A nanobody against a DUF1894 protein

The surface this nanobody covers is a short, continuous stretch of a DUF1894 domain-containing protein from a Candidatus Woesearchaeota archaeon. It runs from a helix, through a loop, into a strand. All structures and effects on binding described here come from computation, and none is measured.

Target sequence: MIVRRCSTKGAFEAIPEKNINLNLYKIKLKYETIADLPILVLIKYNNYEITCYKNGKLIIRKCEIKEEAEKIANKIYEDAK

Starting nanobody: QVQLVETGGGLVQAGGSLRLSCVASGGTSRINGMGWFRQAPGKERDFVAGINFSGNSPYYQDSVKGRFTISRDNAKNTVYLQMNSLKPEDTAVYYCKANVRLSPNSFIIVNVWGRGTLVTVSS

Co-folded model of the target and the binder:
């Protein structure tokens, strides 16, 4: 996984190193879900807002610390297994 | 307004079984999925099991796989959690949760919680 700051302030992008099929059905059952669309879910975890795409890309908003964004990404990828 | 009521909690000895029920009422056609969470004293609320209504696909936290079974009765708008081989570590307040669409075709989800039911597993 590669985590990098987005051009949008307070956001990080997590990109899996290989194409994956992220299990959005698992994610939306485990987390507070704000929106549920065919190719993405928007969830809330603590004060973060995370867009989870079916291809494994994550957008982690309201996060200013890269190491915290990495922890969040790892947690979501593990919870989706 | 979707409302959830849990029943079936109680005191049970380790190795025993309990069946929790969560009855949904009000706007139940807008429910997208349901699940169970638990909270032990001093700990965060943790996912236990959930079921997606589009395919009735169940999902379980690793610590309960093989011991707990989530099931759904569509006719009664009820989700069950069968808990077998209970351990003292399973002691918690168990909460039912529903993912509810704001309107029939909305992508926006409202999260609805029950009041909880206490499960105590004695050693």
């Amino acid at each position: 996984m590669i985590v990098r700051r987005c051009s949008t302030k307070g956001a990080f992008e997590a990109i899996p190193e290989k194409n994956i099929n992220l299990n959005l059905y698992k994610i939306k059952l485990k987390y507070e879900t704000i929106a549920d669309l065919p190719i993405l879910v928007l969830i809330k975890y603590n004060n973060y807002e995370i867009t989870c795409y079916k291809n494994g890309k994550l957008i982690i908003r309201k996060c200013e610390i890269k190491e915290e964004a990495e922890k969040i990404a790892n947690k979501i990828y593990e919870d989706a297994k | 307004q979707v409302q959830l009521v849990e029943t079936g909690g109680g005191l049970v000895q380790a190795g025993g079984s309990l069946r929790l029920s969560c009855v949904a009422s009000g706007g139940t056609s807008r429910i997208n999925g349901m699940g169970w969470f638990r909270q032990a004293p001093g700990k965060e609320r943790d996912f236990v099991a959930g079921i997606n209504f589009s395919g009735n696909s169940p999902y379980y936290q690793d610590s309960v796989k093989g011991r707990f079974t989530i099931s759904r009765d569509n006719a009664k708008n009820t989700v069950y959690l069968q808990m077998n081989s209970l351990k003292p570590e399973d002691t918690a307040v168990y909460y039912c949760k529903a993912n509810v669409r704001l309107s029939p075709n909305s992508f926006i989800i409202v999260n609805v919680w029950g009041r909880g039911t206490l499960v105590t597993v004695s050693s």

Positions are numbered sequentially along each chain, without an antibody numbering scheme. The target's helix carries Y25, K26, K28, L29 and K30, its loop Y31 to T33, and its strand I34 to L37. Every substitution is made in the binder, and each mutant is built on and compared with the incumbent, the best design so far.

Problem: What happens with N to Q at position 52, in CDR2?

Solution: It is predicted to impair binding severely. Binder N52 rests against target Y25, whereas the mutant cannot be placed on the target with confidence. Glutamine keeps the amide but is one carbon longer, so the fit here may be tight.

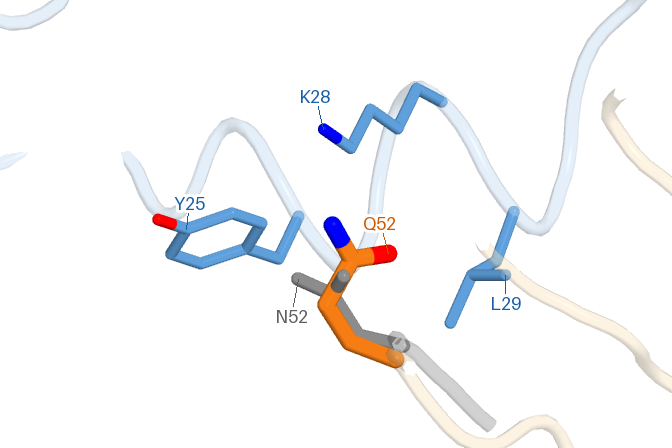
N to Q at position 52 near target Y25, K28 and L29, with the old side chain gray, the new one orange and the target's residues blue. Dashes in these pictures mark polar contacts in a single prediction; the text follows the consensus of the predictions, so the two can differ.

Problem: How does F to V at position 107, in CDR3, fare?

Solution: It is predicted to be harmless. Valine stops packing against target D36 but keeps the backbone hydrogen bond to it and still touches target L37. A bond between backbones needs no particular side chain, which may make the ring dispensable.

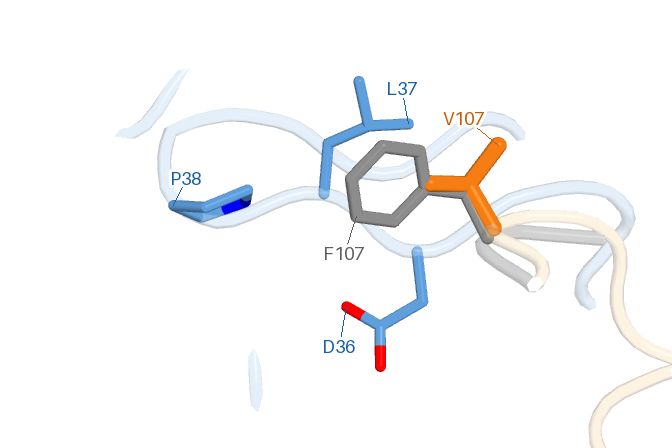
F to V at position 107, beside target D36, L37 and P38.

Problem: What follows from N to G at position 99 with F to W at position 107, both in CDR3?

Solution: The mutant ranks worse. Binder N99 hydrogen-bonds to the backbone of target K28, while glycine makes no lasting contact. Tryptophan keeps the backbone bond to target D36 and lies against A35 and L37. The emptied position 99 is a plausible cause, but neither substitution is tested alone.

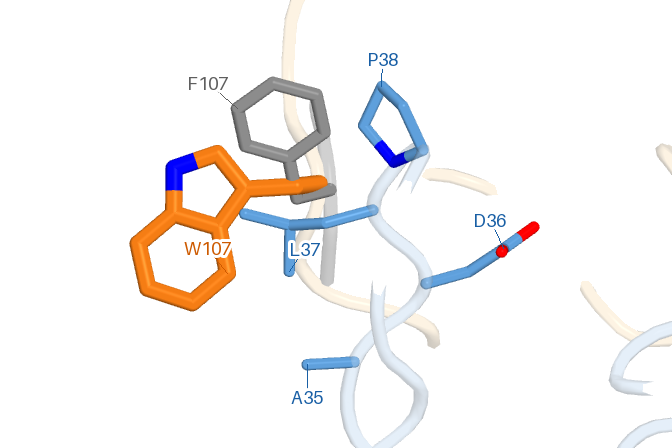
F to W at position 107, with target A35, D36, L37 and P38.

Problem: What about N to V at position 52 together with I to F at position 109, in CDR3?

Solution: The pair is predicted to diminish binding greatly, leaving no reliable model of the complex. In the incumbent, binder N52 touches target Y25, and binder I109 lies along target T33 to D36, bonded backbone to backbone with I34. Valine removes an amide and phenylalanine adds bulk, and either could be responsible.

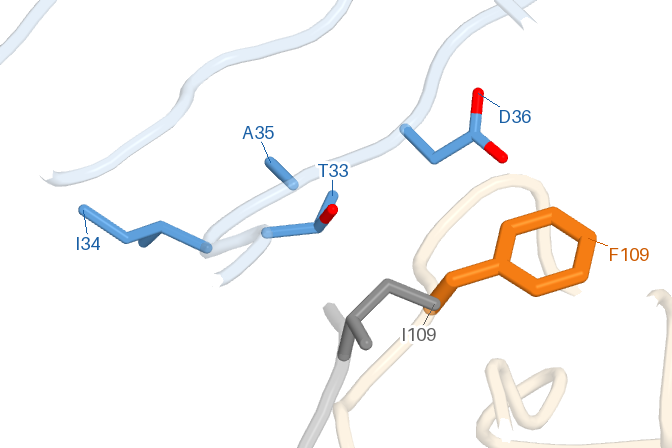
I to F at position 109, alongside target T33 to D36.

Problem: What is the effect of K to D at position 97, at the base of CDR3?

Solution: It is predicted to be very harmful. Binder K97 donates a hydrogen bond to the backbone of target Y31, and the mutant has no dependable pose. Aspartate is short, negative and unable to donate that bond, so it probably cannot do the lysine's job.

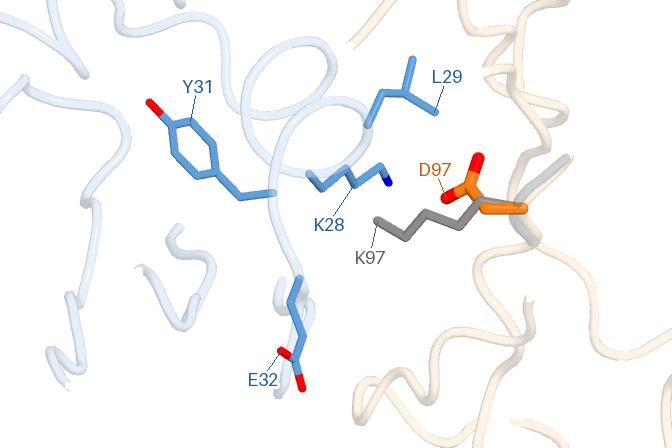
K to D at position 97, laid onto the earlier design's pose near target K28, L29, Y31 and E32.

Problem: How does F to S at position 107 compare?

Solution: It ranks about level with the incumbent. Like valine, serine gives up the packing against target D36 while keeping the backbone bond and the contact with target L37. Even a small polar side chain appears sufficient here.

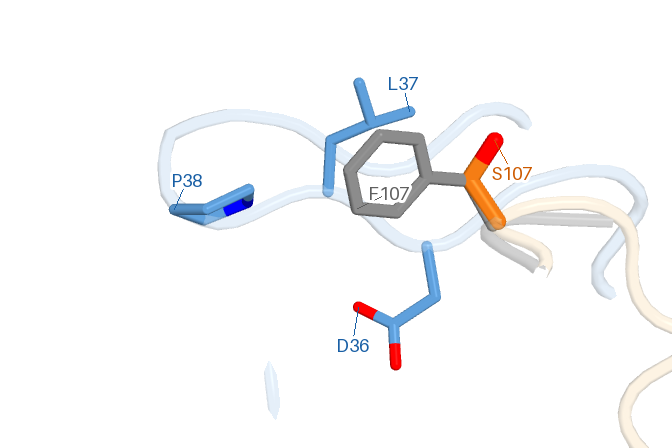
F to S at position 107, next to target D36, L37 and P38.

Problem: What does Y to F at position 59, in CDR2, do?

Solution: Predicted binding is essentially unchanged. Either ring sits against target Y25, K26 and L29, which suggests that the hydroxyl adds little to this contact with the helix. The incumbent keeps its tyrosine.

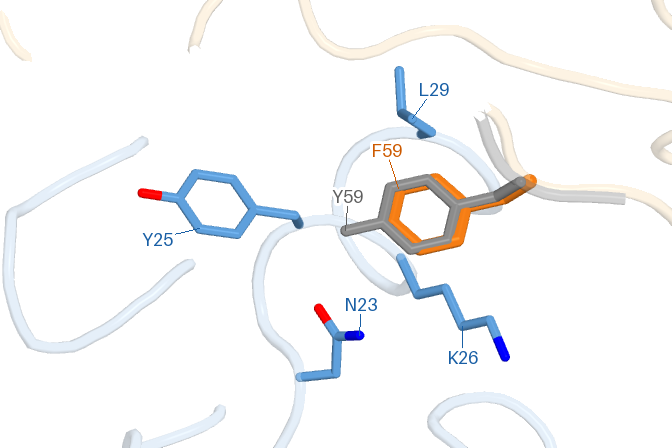
Y to F at position 59, among target N23, Y25, K26 and L29.

Problem: What comes of I to L at position 108, in CDR3?

Solution: It is predicted to improve binding, and the mutant becomes the incumbent. Isoleucine only grazes target I34, and leucine grazes both I34 and A35. Elsewhere, binder Y59 gains contact with target N23. Such light contacts do not clearly explain the gain.

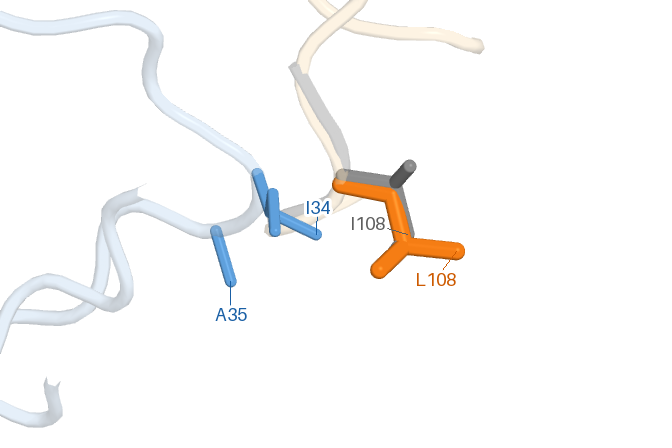
I to L at position 108, near target I34 and A35.

Problem: How does N to Y at position 111, in CDR3, turn out?

Solution: The mutant ranks far worse. Binder N111 touches target E32 and hydrogen-bonds to the backbone of T33. Tyrosine spreads over target Y31 to T33 and bonds to the backbones of Y31 and E32 instead, while binder K97 loses its bond to Y31. The large ring may displace an interaction worth more than those it adds.

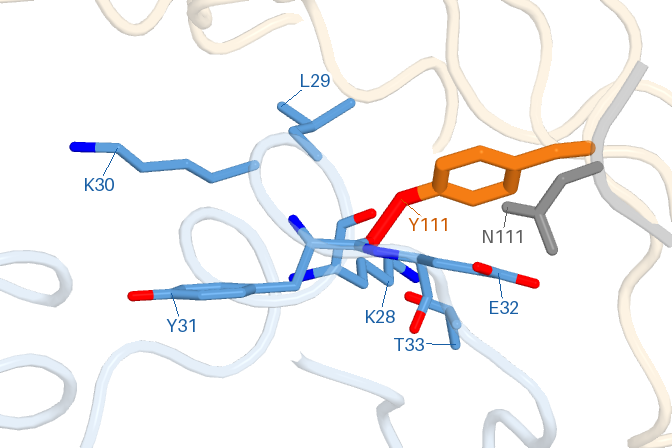
N to Y at position 111, with target K28 to T33.

Problem: What happens with G to A at position 50, in CDR2?

Solution: It is predicted to impair binding sharply. Glycine scarcely reaches target L29, whereas alanine presses against it. Meanwhile binder framework residue F47 loses L29, and binder Y59 loses target N23. Even a methyl group seems to take up room the helix needs.

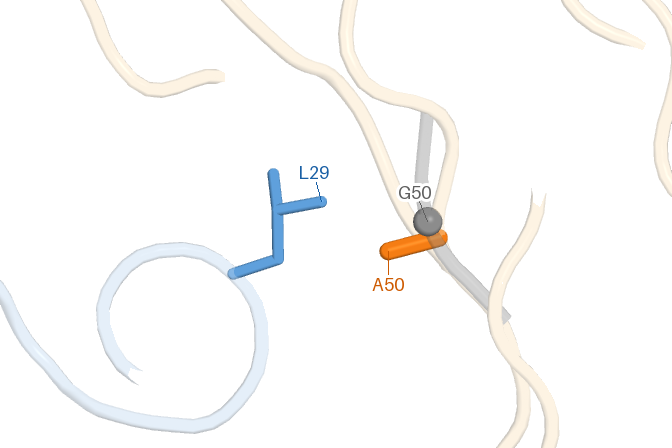
G to A at position 50, facing target L29.

Problem: What results from G to S at position 50 combined with K to R at position 97?

Solution: This mutant ranks far below the incumbent and finds no trustworthy pose. Serine adds a side chain where glycine leaves space beside target L29. Arginine keeps the positive charge but changes the shape of the group that bonds to target Y31. Crowding at position 50 would agree with the alanine result, though arginine's share is unknown.

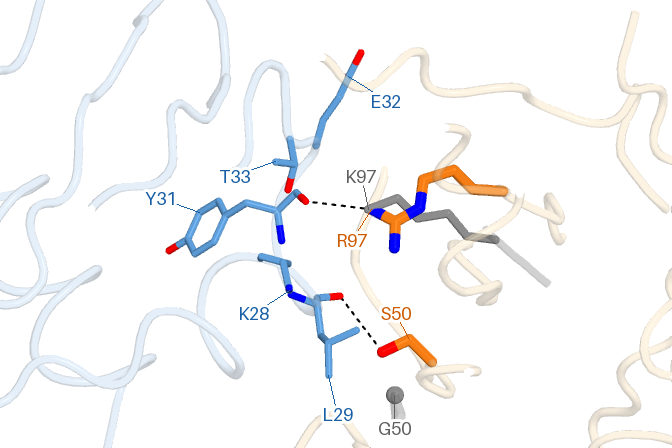
K to R at position 97 and G to S at position 50, with target K28, L29 and Y31 to T33.

Problem: What about N to R at position 52 with F to S at position 107?

Solution: A large drop in binding is predicted, and the binder's placement becomes uncertain. Serine at 107, the position facing target D36 and L37, was tolerated in the starting design, so suspicion falls on the long, charged arginine beside target Y25. Every replacement tried for binder N52 belongs to a mutant that fares badly, suggesting a need for a compact amide.

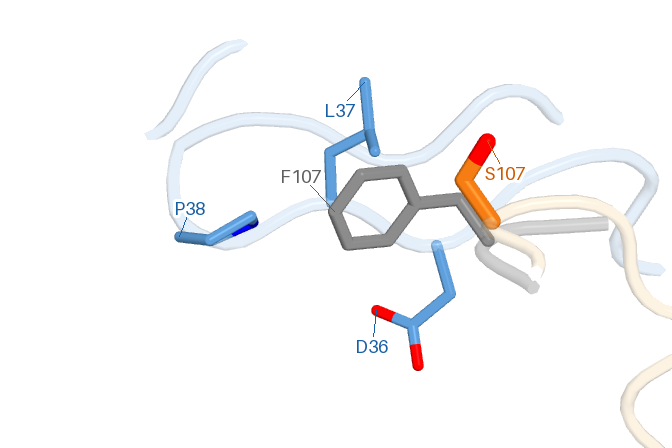
F to S at position 107, shown with target D36, L37 and P38.

Problem: What is the effect of N to L at position 99?

Solution: It is predicted to boost binding, and this mutant takes over as incumbent. Leucine trades the hydrogen bond to the backbone of target K28 for packing against K28 and L29. Binder N32, in CDR1, and binder N52 also gain hydrogen bonds to K28. A lysine has a greasy stem and a charged tip, and this arrangement appears to suit both.

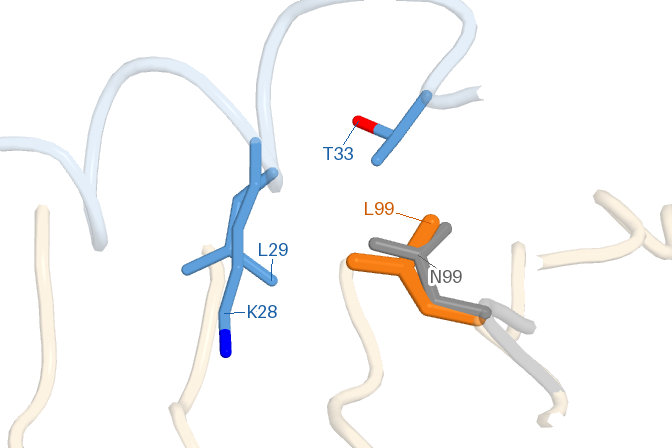
N to L at position 99, with target K28, L29 and T33.

Problem: How do G to P at position 55, in CDR2, and F to N at position 107 fare together?

Solution: The pair is predicted to be helpful, and both substitutions pass into the incumbent. Proline meets target Y25, where glycine had no stable contact, and may also stiffen the loop. Asparagine gives up the contact that phenylalanine now makes with target A35 but keeps L37 and the backbone bond to D36. The proline contact is an appealing explanation, although the credit cannot be divided.

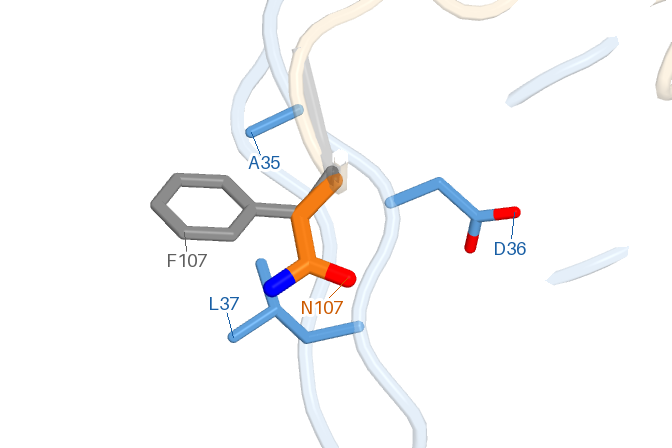
F to N at position 107, beside target A35, D36 and L37.

Problem: What follows from P to T at position 55 with I to L at position 109?

Solution: The mutant ranks worse. Threonine still touches target Y25, and leucine keeps the backbone bond to target I34 but no longer packs against it. Binder N32, N52 and Y59 lose their links to target D36, K28 and N23, respectively, and binder R101 comes near the like-charged target K28. The interface seems to shift, and either substitution could be the cause.

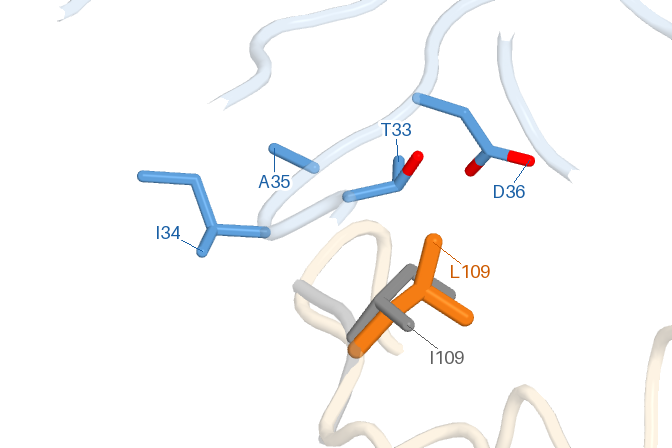
I to L at position 109, along target T33 to D36.

Problem: What do S to M at position 54, in CDR2, and L to F at position 108 do?

Solution: They are predicted to be neutral together, so the incumbent stays. Before and after, position 54 only brushes target Y25, and position 108 only brushes target I34 and A35. Binder N32 and N52 lose their bonds to target K28, but N52 gains a bond to the backbone of target Y25 and contact with L29, and binder Y59 bonds to target N23. These changes may offset one another.

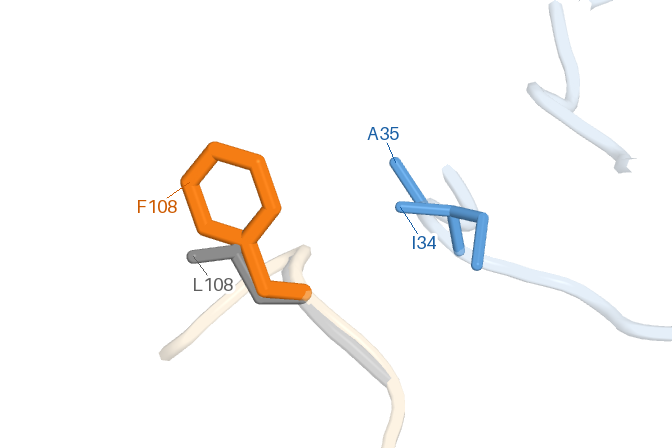
L to F at position 108, near target I34 and A35.

The best design overall carries G to P at position 55, N to L at position 99, F to N at position 107 and I to L at position 108. It ranks far better than the start, and its interface is predicted with confidence.

Final nanobody: QVQLVETGGGLVQAGGSLRLSCVASGGTSRINGMGWFRQAPGKERDFVAGINFSPNSPYYQDSVKGRFTISRDNAKNTVYLQMNSLKPEDTAVYYCKALVRLSPNSNLIVNVWGRGTLVTVSS

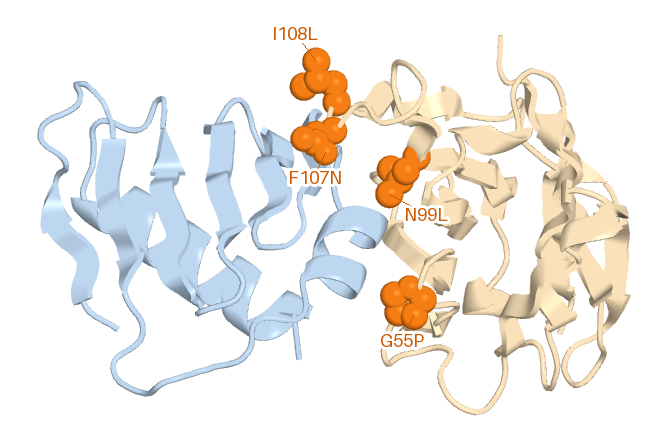
The whole final complex, with the target pale blue, the binder pale orange and the side chains that differ from the start as orange spheres.

Against the target's helix, the predictions favor nonpolar packing with well-placed amides. Binder L99 covers target K28 and L29, binder N32 and N52 hydrogen-bond to K28, and binder P55 and an aromatic ring at 59 meet target Y25. Framework F37 and F47 of the binder rest against target K30.

Along the target's loop and strand, the predictions favor backbone hydrogen bonds: binder K97 to target Y31, N111 to T33, I109 to I34 and position 107 to D36. Binder R101 adds a salt bridge to D36. Isoleucine is the best-supported choice at 109 and leucine is preferred to isoleucine at 108, while 107 accepts small or polar side chains.

The predictions argue against a side chain at binder position 50, a longer residue at 52, an acid at 97 and a bulky ring at 111. Added contact appears worthwhile only when it leaves the neighboring interactions room to form.